Biochemist: What is the target, and where does the binder sit?

Structural biologist: It is a STAS domain-containing protein from Mycobacteriaceae. The binder, a nanobody, sits on a largely hydrophobic patch of helices and adjoining loops. All structures here are computed, and every effect on binding is a model's judgment of the interface, not a measurement.

Biochemist: These are the sequences, numbered consecutively rather than by an antibody scheme.

Target: MTTPLTVQTRREEDTVVLEAVGEIDASNVSRFAEALDTATSQATDKLVVDLSAVEYLDSAAINVLVPHAESLHIVANPLLLRAFQVSGLAALARIDEAARDGNH

Starting nanobody: EVQLVESGGGLVQTGGSLRLSCTASGSISNFLLMGWYRQVPGTQYELVAGILQVGVTVYEDSVKGRFTISRDNAKNTLYLQMNSLKPEDTGMYYCAGLLGLWSPPSWGQGTQVTVSS

Co-folded model of the target and the binder:
């Protein structure tokens, strides 16, 4: 049984955005990896990877992201920030917390 | 539980070199991240250098170009080559491995590096 995951790519002028919704684990990571490979080939500078609606990911997702890390701008669900820090991904990729209303 | 044992620390003059070794009691090829950490006084442990399962390396800015991390999966050993050492590199260096993203890391006991003026 495959963990639910929706991925889609869109273009906002010069920016390619890969959006993911759900959870990323070994059961679905190949679909995420294929989408990521395609989206990085379409980007002219950095690819935006919108993980604001991803509530969980595991080592498989980290291993897929790492080879692309220097070309990524990850927008992260706050739940994922610690995982990106402890895995070392935060030292390799630009990671911003997903925007929230007015909280300074 | 994989156990990690560091060696290679010591006293060295500014500009000198040391090579740290970390030998594991089991396979290291499945760690998501293995790395060398040092404790900065008054703060938490900070990653000095790491190597991810896929082979990508990461370095703290202050050591880039001077330190090189490497591993030998056949010997279950992680290395840190430390060149052009400075007094601010002084500290206790720990080997650590993260087997799963949400699992507690494995830690060694540490090895002291002291760099004299």
């Amino acid at each position: 049984m495959t963990t639910p995951l929706t991925v889609q790519t869109r273009r906002e002028e010069d920016t390619v955005v890969l959006e993911a919704v759900g959870e990323i684990d070994a059961s679905n990571v190949s679909r995420f990896a294929e989408a990521l490979d395609t989206a990085t080939s379409q980007a002219t500078d950095k690819l935006v990877v919108d993980l604001s609606a991803v509530e969980y990911l595991d080592s498989a997702a980290i291993n897929v992201l790492v080879p692309h890390a220097e070309s990524l701008h990850i927008v992260a669900n706050p739940l994922l920030l610690r995982a990106f820090q402890v895995s070392g991904l935060a030292a390799l990729a630009r990671i911003d917390e997903a925007a929230r209303d007015g909280n300074h | 539980e994989v156990q990690l044992v560091e060696s290679g620390g010591g006293l060295v003059q500014t500009g000198g070199s040391l090579r740290l070794s970390c030998t594991a009691s089991g396979s290291i090829s499945n760690f998501l991240l293995m790395g060398w950490y040092r404790q900065v006084p008054g703060t938490q442990y900070e990653l000095v250098a790491g190597i991810l399962q896929v082979g990508v390396t990461v370095y703290e800015d202050s050591v880039k170009g001077r330190f090189t991390i490497s591993r030998d999966n056949a010997k279950n050993t992680l290395y840190l080559q430390m060149n052009s050492l400075k007094p601010e590199d002084t500290g206790m260096y720990y080997c650590a491995g993260l087997l799963g993203l949400w699992s507690p890391p494995s830690w060694g006991q540490g090895t002291q590096v002291t760099v004299s003026s």

What touches what?

Structural biologist: In CDR1, L32 rests on target S59 and I62. In CDR2, Q53 hydrogen-bonds to target N63, while L52, V54, V56 and V58 cover target N63, V66, A91 and L92. In CDR3, L98 meets target V86, and L101 and W102 lie against the target's Y56–S59 stretch and A83. Each mutant is compared with the template, the best design so far.

Biochemist: How does the nanobody fare with L33I+L98V+L101F?

Structural biologist: It underperforms badly in silico, with no reliable docking. In the template, L33 grazes target V86, S87 and G88, L98 leans on V86, and L101 nestles among L57, D58, I62 and A83. All three stay hydrophobic, so shape may be the problem, but the blame cannot be assigned.

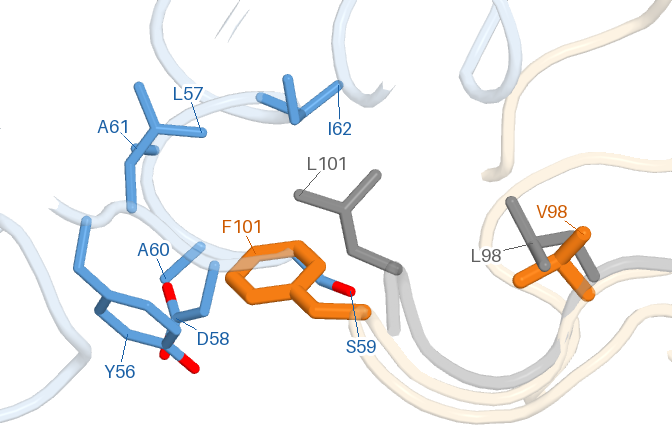
L101F and L98V overlaid on the earlier pose near target Y56–I62, with old side chains gray, new ones orange and target residues blue. In every panel, a dashed line is a polar contact in that particular model; the discussion ignores those that don't recur across predictions.

Biochemist: What about V58L?

Structural biologist: It is predicted to strengthen binding and becomes the template. Valine touched target A91 and L92, whereas leucine touches G88 and L92. Its extra reach probably lets it cover the surface that glycine, lacking a side chain, leaves exposed.

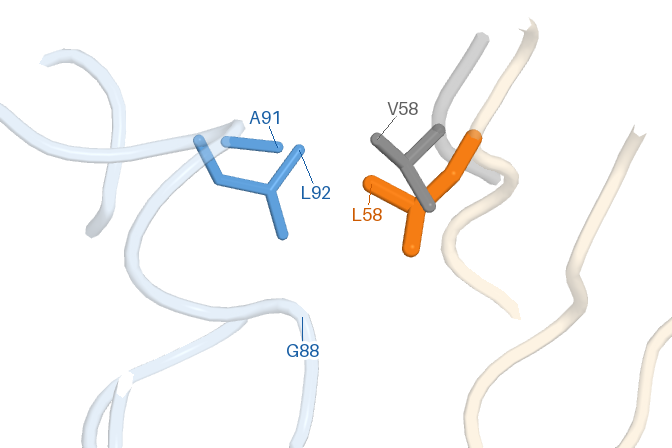
V58L beside target G88, A91 and L92.

Biochemist: And L101A?

Structural biologist: It is far inferior by the score, and the model finds no convincing pose. A methyl group presumably cannot fill leucine's space between target L57, D58, I62 and A83.

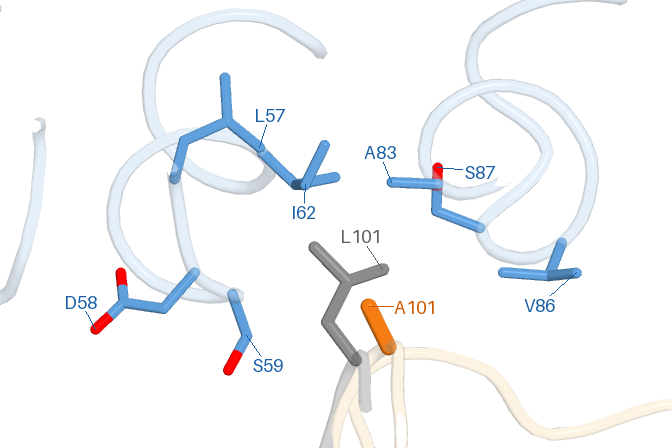
L101A overlaid on the earlier pose, among target L57, D58, I62 and A83.

Biochemist: What does L33N do?

Structural biologist: It is predicted to be harmless but no better, so leucine stays. Glancing contact with target V86 and S87 gives way to hydrogen bonds with their backbone. Binder L32 and L101 also pick up target S87, and L58 picks up A91. The cost of taking an amide out of water may cancel these gains.

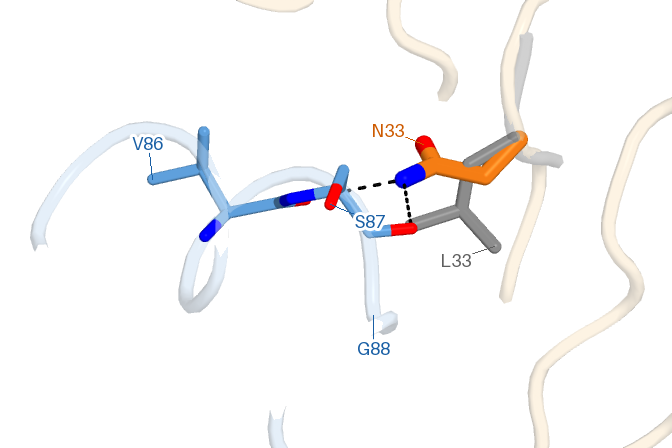
L33N beside target V86, S87 and G88.

Biochemist: How about L52I+V54Y+L101I?

Structural biologist: That is expected to hurt greatly, and no dependable complex emerges. Binder L52 and V54 both rested on target V66, and L101 against I62 and A83. Isoleucine branches closer to the backbone than leucine, and tyrosine is much bulkier than valine, so any of the three could spoil the fit.

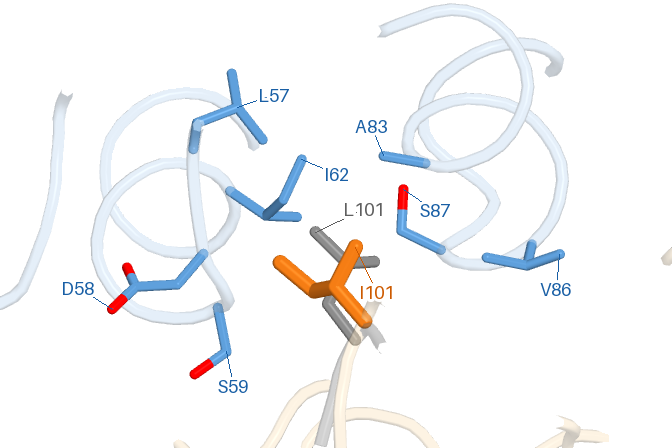
L101I among target L57, D58, I62 and A83.

Biochemist: And L52V+S103E+P105Q?

Structural biologist: It underperforms in silico. Leucine 52 sat against target V66, but valine only brushes V66 and S87, although binder L32 gains S87. Positions 103 and 105 make no lasting contact before or after. Lost reach at 52 is plausible, but the other mutations could affect CDR3's shape.

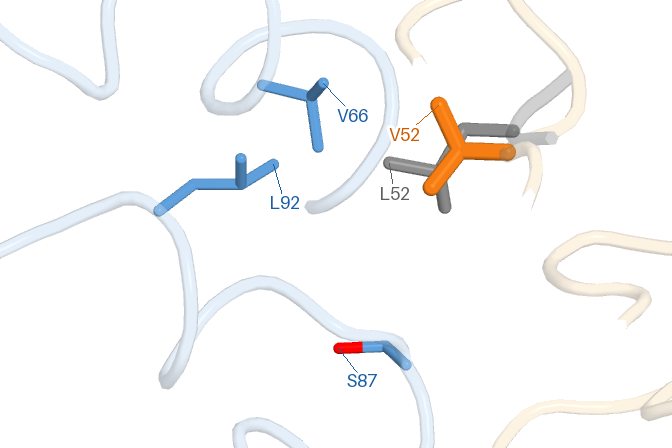
L52V near target V66, S87 and L92.

Biochemist: What happens with L101Q?

Structural biologist: It is predicted to weaken binding severely, leaving the pose uncertain. Glutamine is roughly leucine's size, but puts a polar amide where hydrocarbon met target L57, I62 and A83. Taken with alanine, this suggests the spot needs both bulk and hydrophobicity.

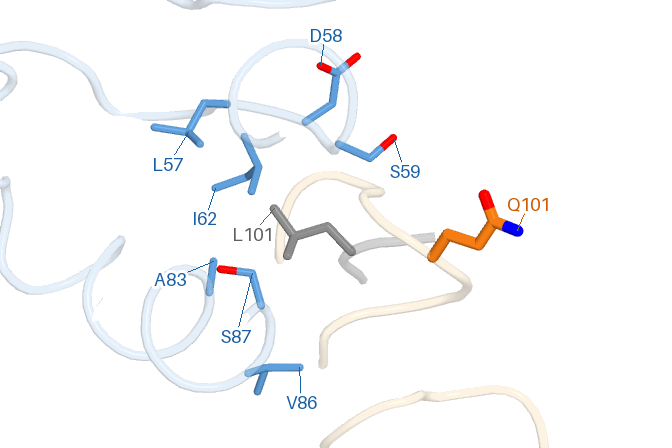
L101Q among target L57, D58, I62 and A83.

Biochemist: What is the call on V54F?

Structural biologist: It is predicted to be very harmful, and the nanobody cannot be placed reliably. Valine lay against target N63 and V66, where an aromatic ring may simply not fit.

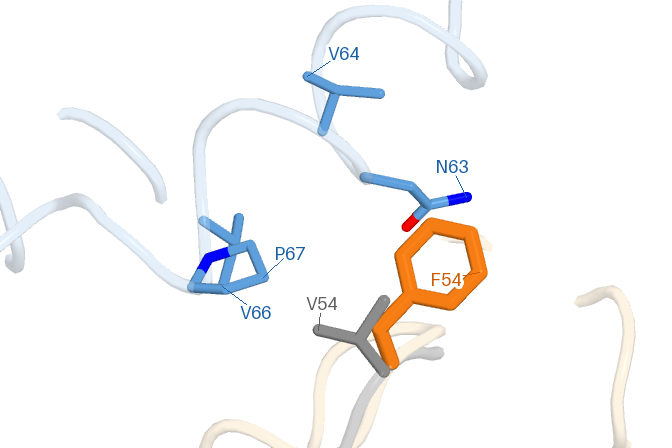
V54F overlaid on the earlier pose, near target N63, V66 and P67.

Biochemist: And W102M?

Structural biologist: That underperforms by a wide margin in silico, without a trustworthy pose. Tryptophan lay against target Y56 and A83 and hydrogen-bonded to the L57 backbone. Methionine is hydrophobic too, but offers neither a broad flat face nor a side-chain hydrogen-bond donor, and either loss could matter.

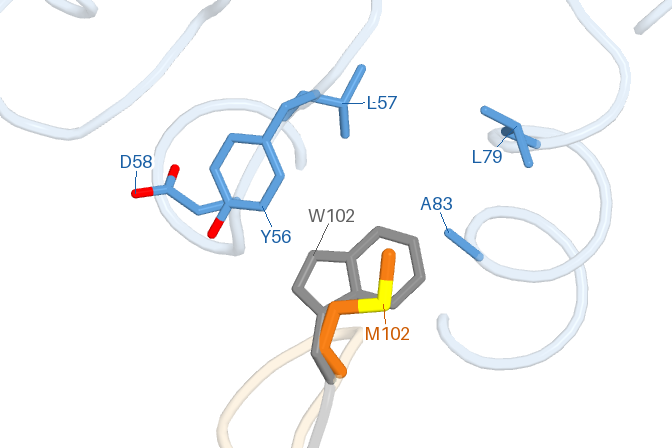
W102M near target Y56, L57, L79 and A83.

Biochemist: How does V54T compare?

Structural biologist: It is far inferior by the score, again with no settled docking. Threonine nearly matches valine's shape, but replaces a methyl with a hydroxyl beside target N63 and V66. With the phenylalanine result, I infer that this position needs something both compact and nonpolar.

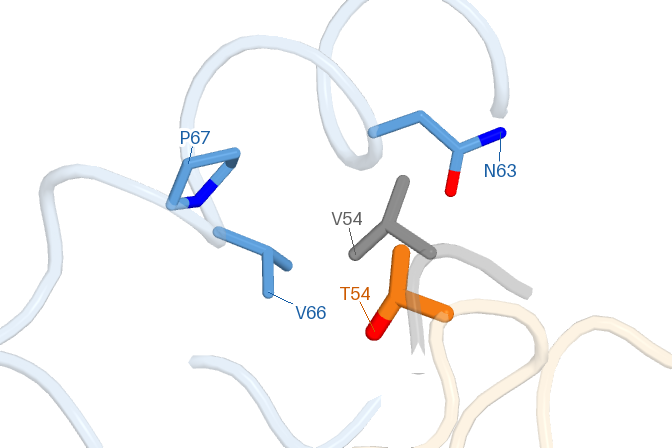
V54T beside target N63, V66 and P67.

Biochemist: What about L52F?

Structural biologist: It outperforms the template in silico and replaces it. The ring keeps leucine's contact with target V66 and extends to G88 and L92, apparently bridging two parts of the hydrophobic patch. Binder L101 gains target S87, while binder V56 gives up L92.

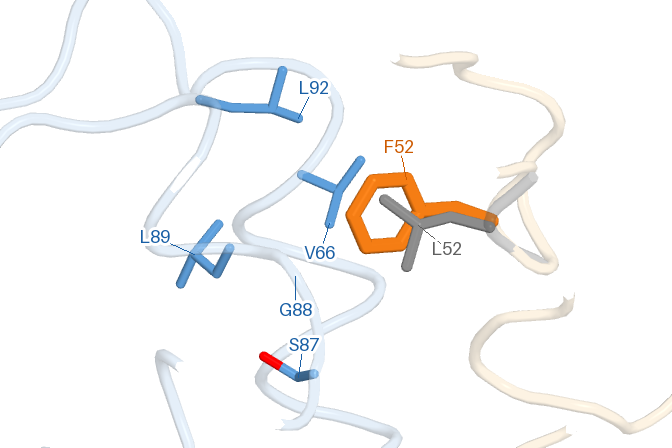
L52F among target V66, G88, L89 and L92.

Biochemist: And L58A?

Structural biologist: It is expected to hurt, so leucine remains. By now binder L58 rests only on target L92, and alanine touches the same residue. It may cover less surface, but the contacts alone do not explain the drop.

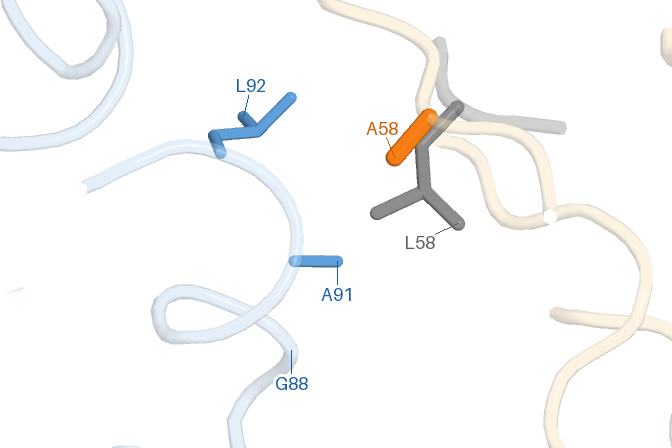
L58A near target G88, A91 and L92.

Biochemist: What comes of L32N+Q53S+L98K?

Structural biologist: Binding is predicted to weaken sharply, and no credible pose remains. Binder L32 covered target S59 and I62, Q53 hydrogen-bonded to N63, and L98 met V86. The mutant makes the first polar, shortens the second and charges the third, and their effects cannot be separated.

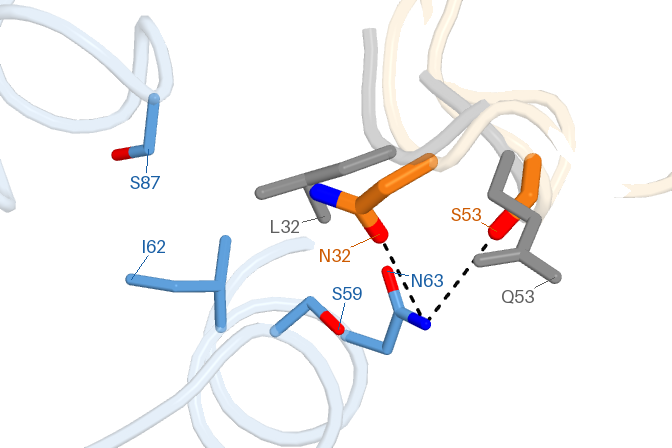
L32N and Q53S near target S59, I62 and N63.

Biochemist: How about G100K?

Structural biologist: It is predicted to be neutral and is not kept. Glycine had no lasting contact, and lysine just grazes target S59, perhaps leaving its charge in water. Binder L98 loses target V86 without an evident penalty.

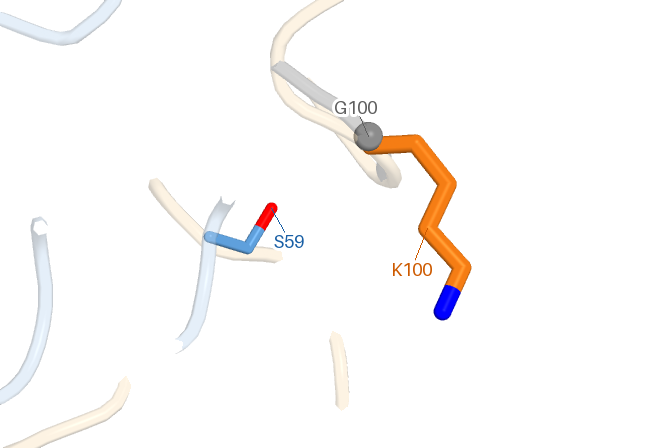
G100K near target S59.

Biochemist: And L33F?

Structural biologist: It is about level by the score, so the template stands. Leucine skimmed target V86, S87 and G88, whereas the ring settles onto S87 and G88. Binder F52 gains target L89, and the S87 contact passes from binder L101 to L98. The packing shifts without a clear benefit.

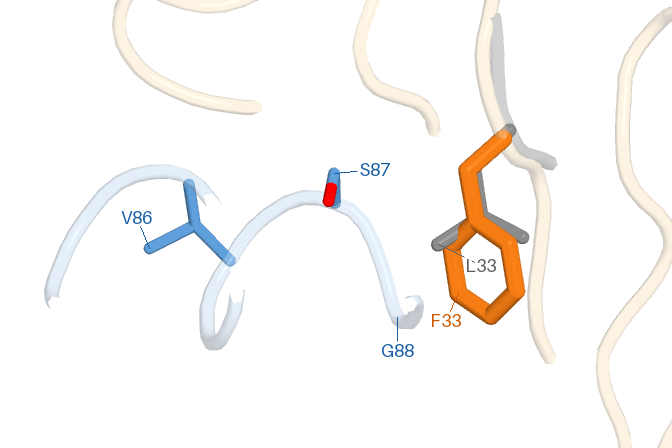
L33F beside target V86, S87 and G88.

Biochemist: What about L33F+L58A+G100K?

Structural biologist: Together they are superior by the score and form the new template, although singly two were neutral and one was predicted to be harmful. F33 again lies on target S87 and G88, A58 keeps L92, and K100 grazes S59. Binder F52 gains target L89 and L98 gains S87, while V54 loses P67 and L101 loses S87. A smaller residue at 58 might let the rings settle better, but the contacts resemble those of L33F alone and do not explain the gain.

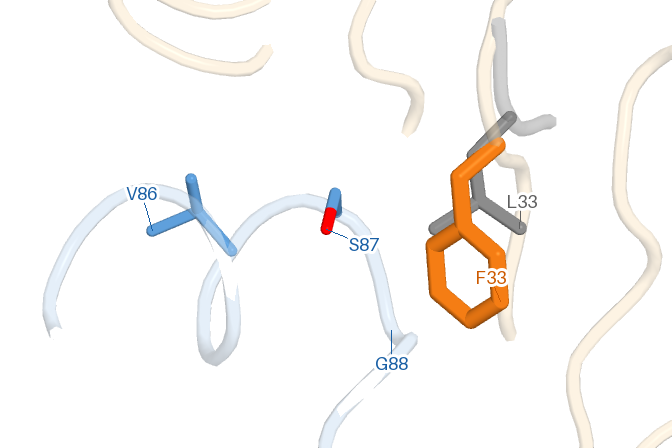
L33F in the triple mutant, beside target V86, S87 and G88.

Biochemist: How does L32K+F52S+W102I fare?

Structural biologist: It is expected to hurt badly, with no reliable binding arrangement. It puts a charge where leucine met target S59 and I62, removes the ring spanning V66, G88, L89 and L92, and removes the tryptophan beside Y56, L57 and A83. Any of these could be responsible.

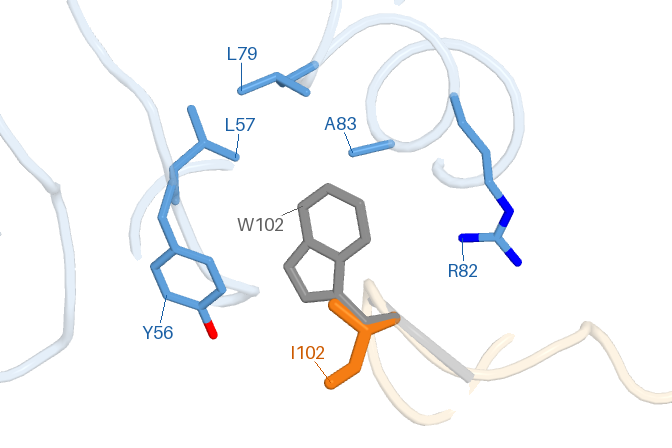
W102I overlaid on the earlier pose, near target Y56, L57 and A83.

Biochemist: And F33N?

Structural biologist: It underperforms heavily in silico and is dropped. Asparagine hydrogen-bonds to the backbone of target V86 and S87 and still touches S87, but the ring's G88 contact goes. Binder F52 loses target L89, and S87 passes from binder L98 back to L101. Asparagine matched leucine in an earlier template, so the ring's value probably depends on its neighbours, now including F52 and A58.

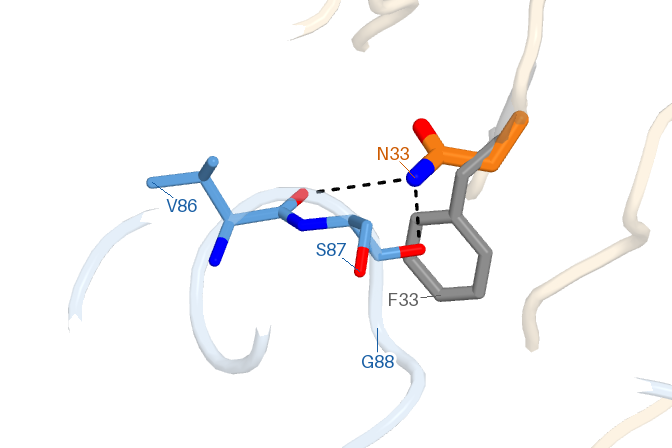
F33N beside target V86, S87 and G88.

Biochemist: Which design is best overall?

Structural biologist: The one carrying L33F+L52F+V58A+G100K relative to the start. It is far superior to the starting nanobody by the score, and its interface is predicted with confidence.

Final nanobody: EVQLVESGGGLVQTGGSLRLSCTASGSISNFLFMGWYRQVPGTQYELVAGIFQVGVTAYEDSVKGRFTISRDNAKNTLYLQMNSLKPEDTGMYYCAGLLKLWSPPSWGQGTQVTVSS

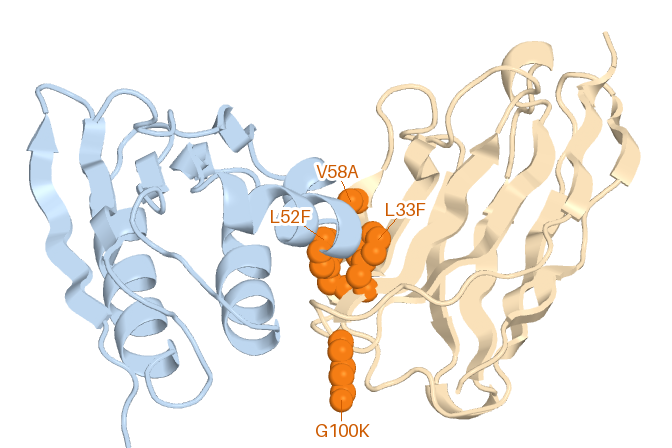
The final complex, with the target pale blue, the binder pale orange and side chains that differ from the start as orange spheres.

Biochemist: So what does this target want from a binder?

Structural biologist: The predictions favor closely fitted hydrophobic side chains with a few hydrogen bonds. In CDR3, they favor leucine at 101 against target L57, I62 and A83, and tryptophan at 102 against Y56, bonded to the L57 backbone. In CDR2, they favor compact, nonpolar valine at 54 on target N63 and V66, and phenylalanine at 52 spanning V66, G88, L89 and L92.

Phenylalanine at 33, on target S87 and G88, is favored in combination with A58 and K100, while without those partners leucine does better than alanine at 58. Binder L32, Q53 and L98 hold their contacts in the final design, but were only mutated in groups, so their individual importance is uncertain.

The predictions argue against shrinking 101 or making it polar, putting a ring or hydroxyl at 54, replacing the tryptophan at 102, and trading the final design's ring at 33 for backbone hydrogen bonds.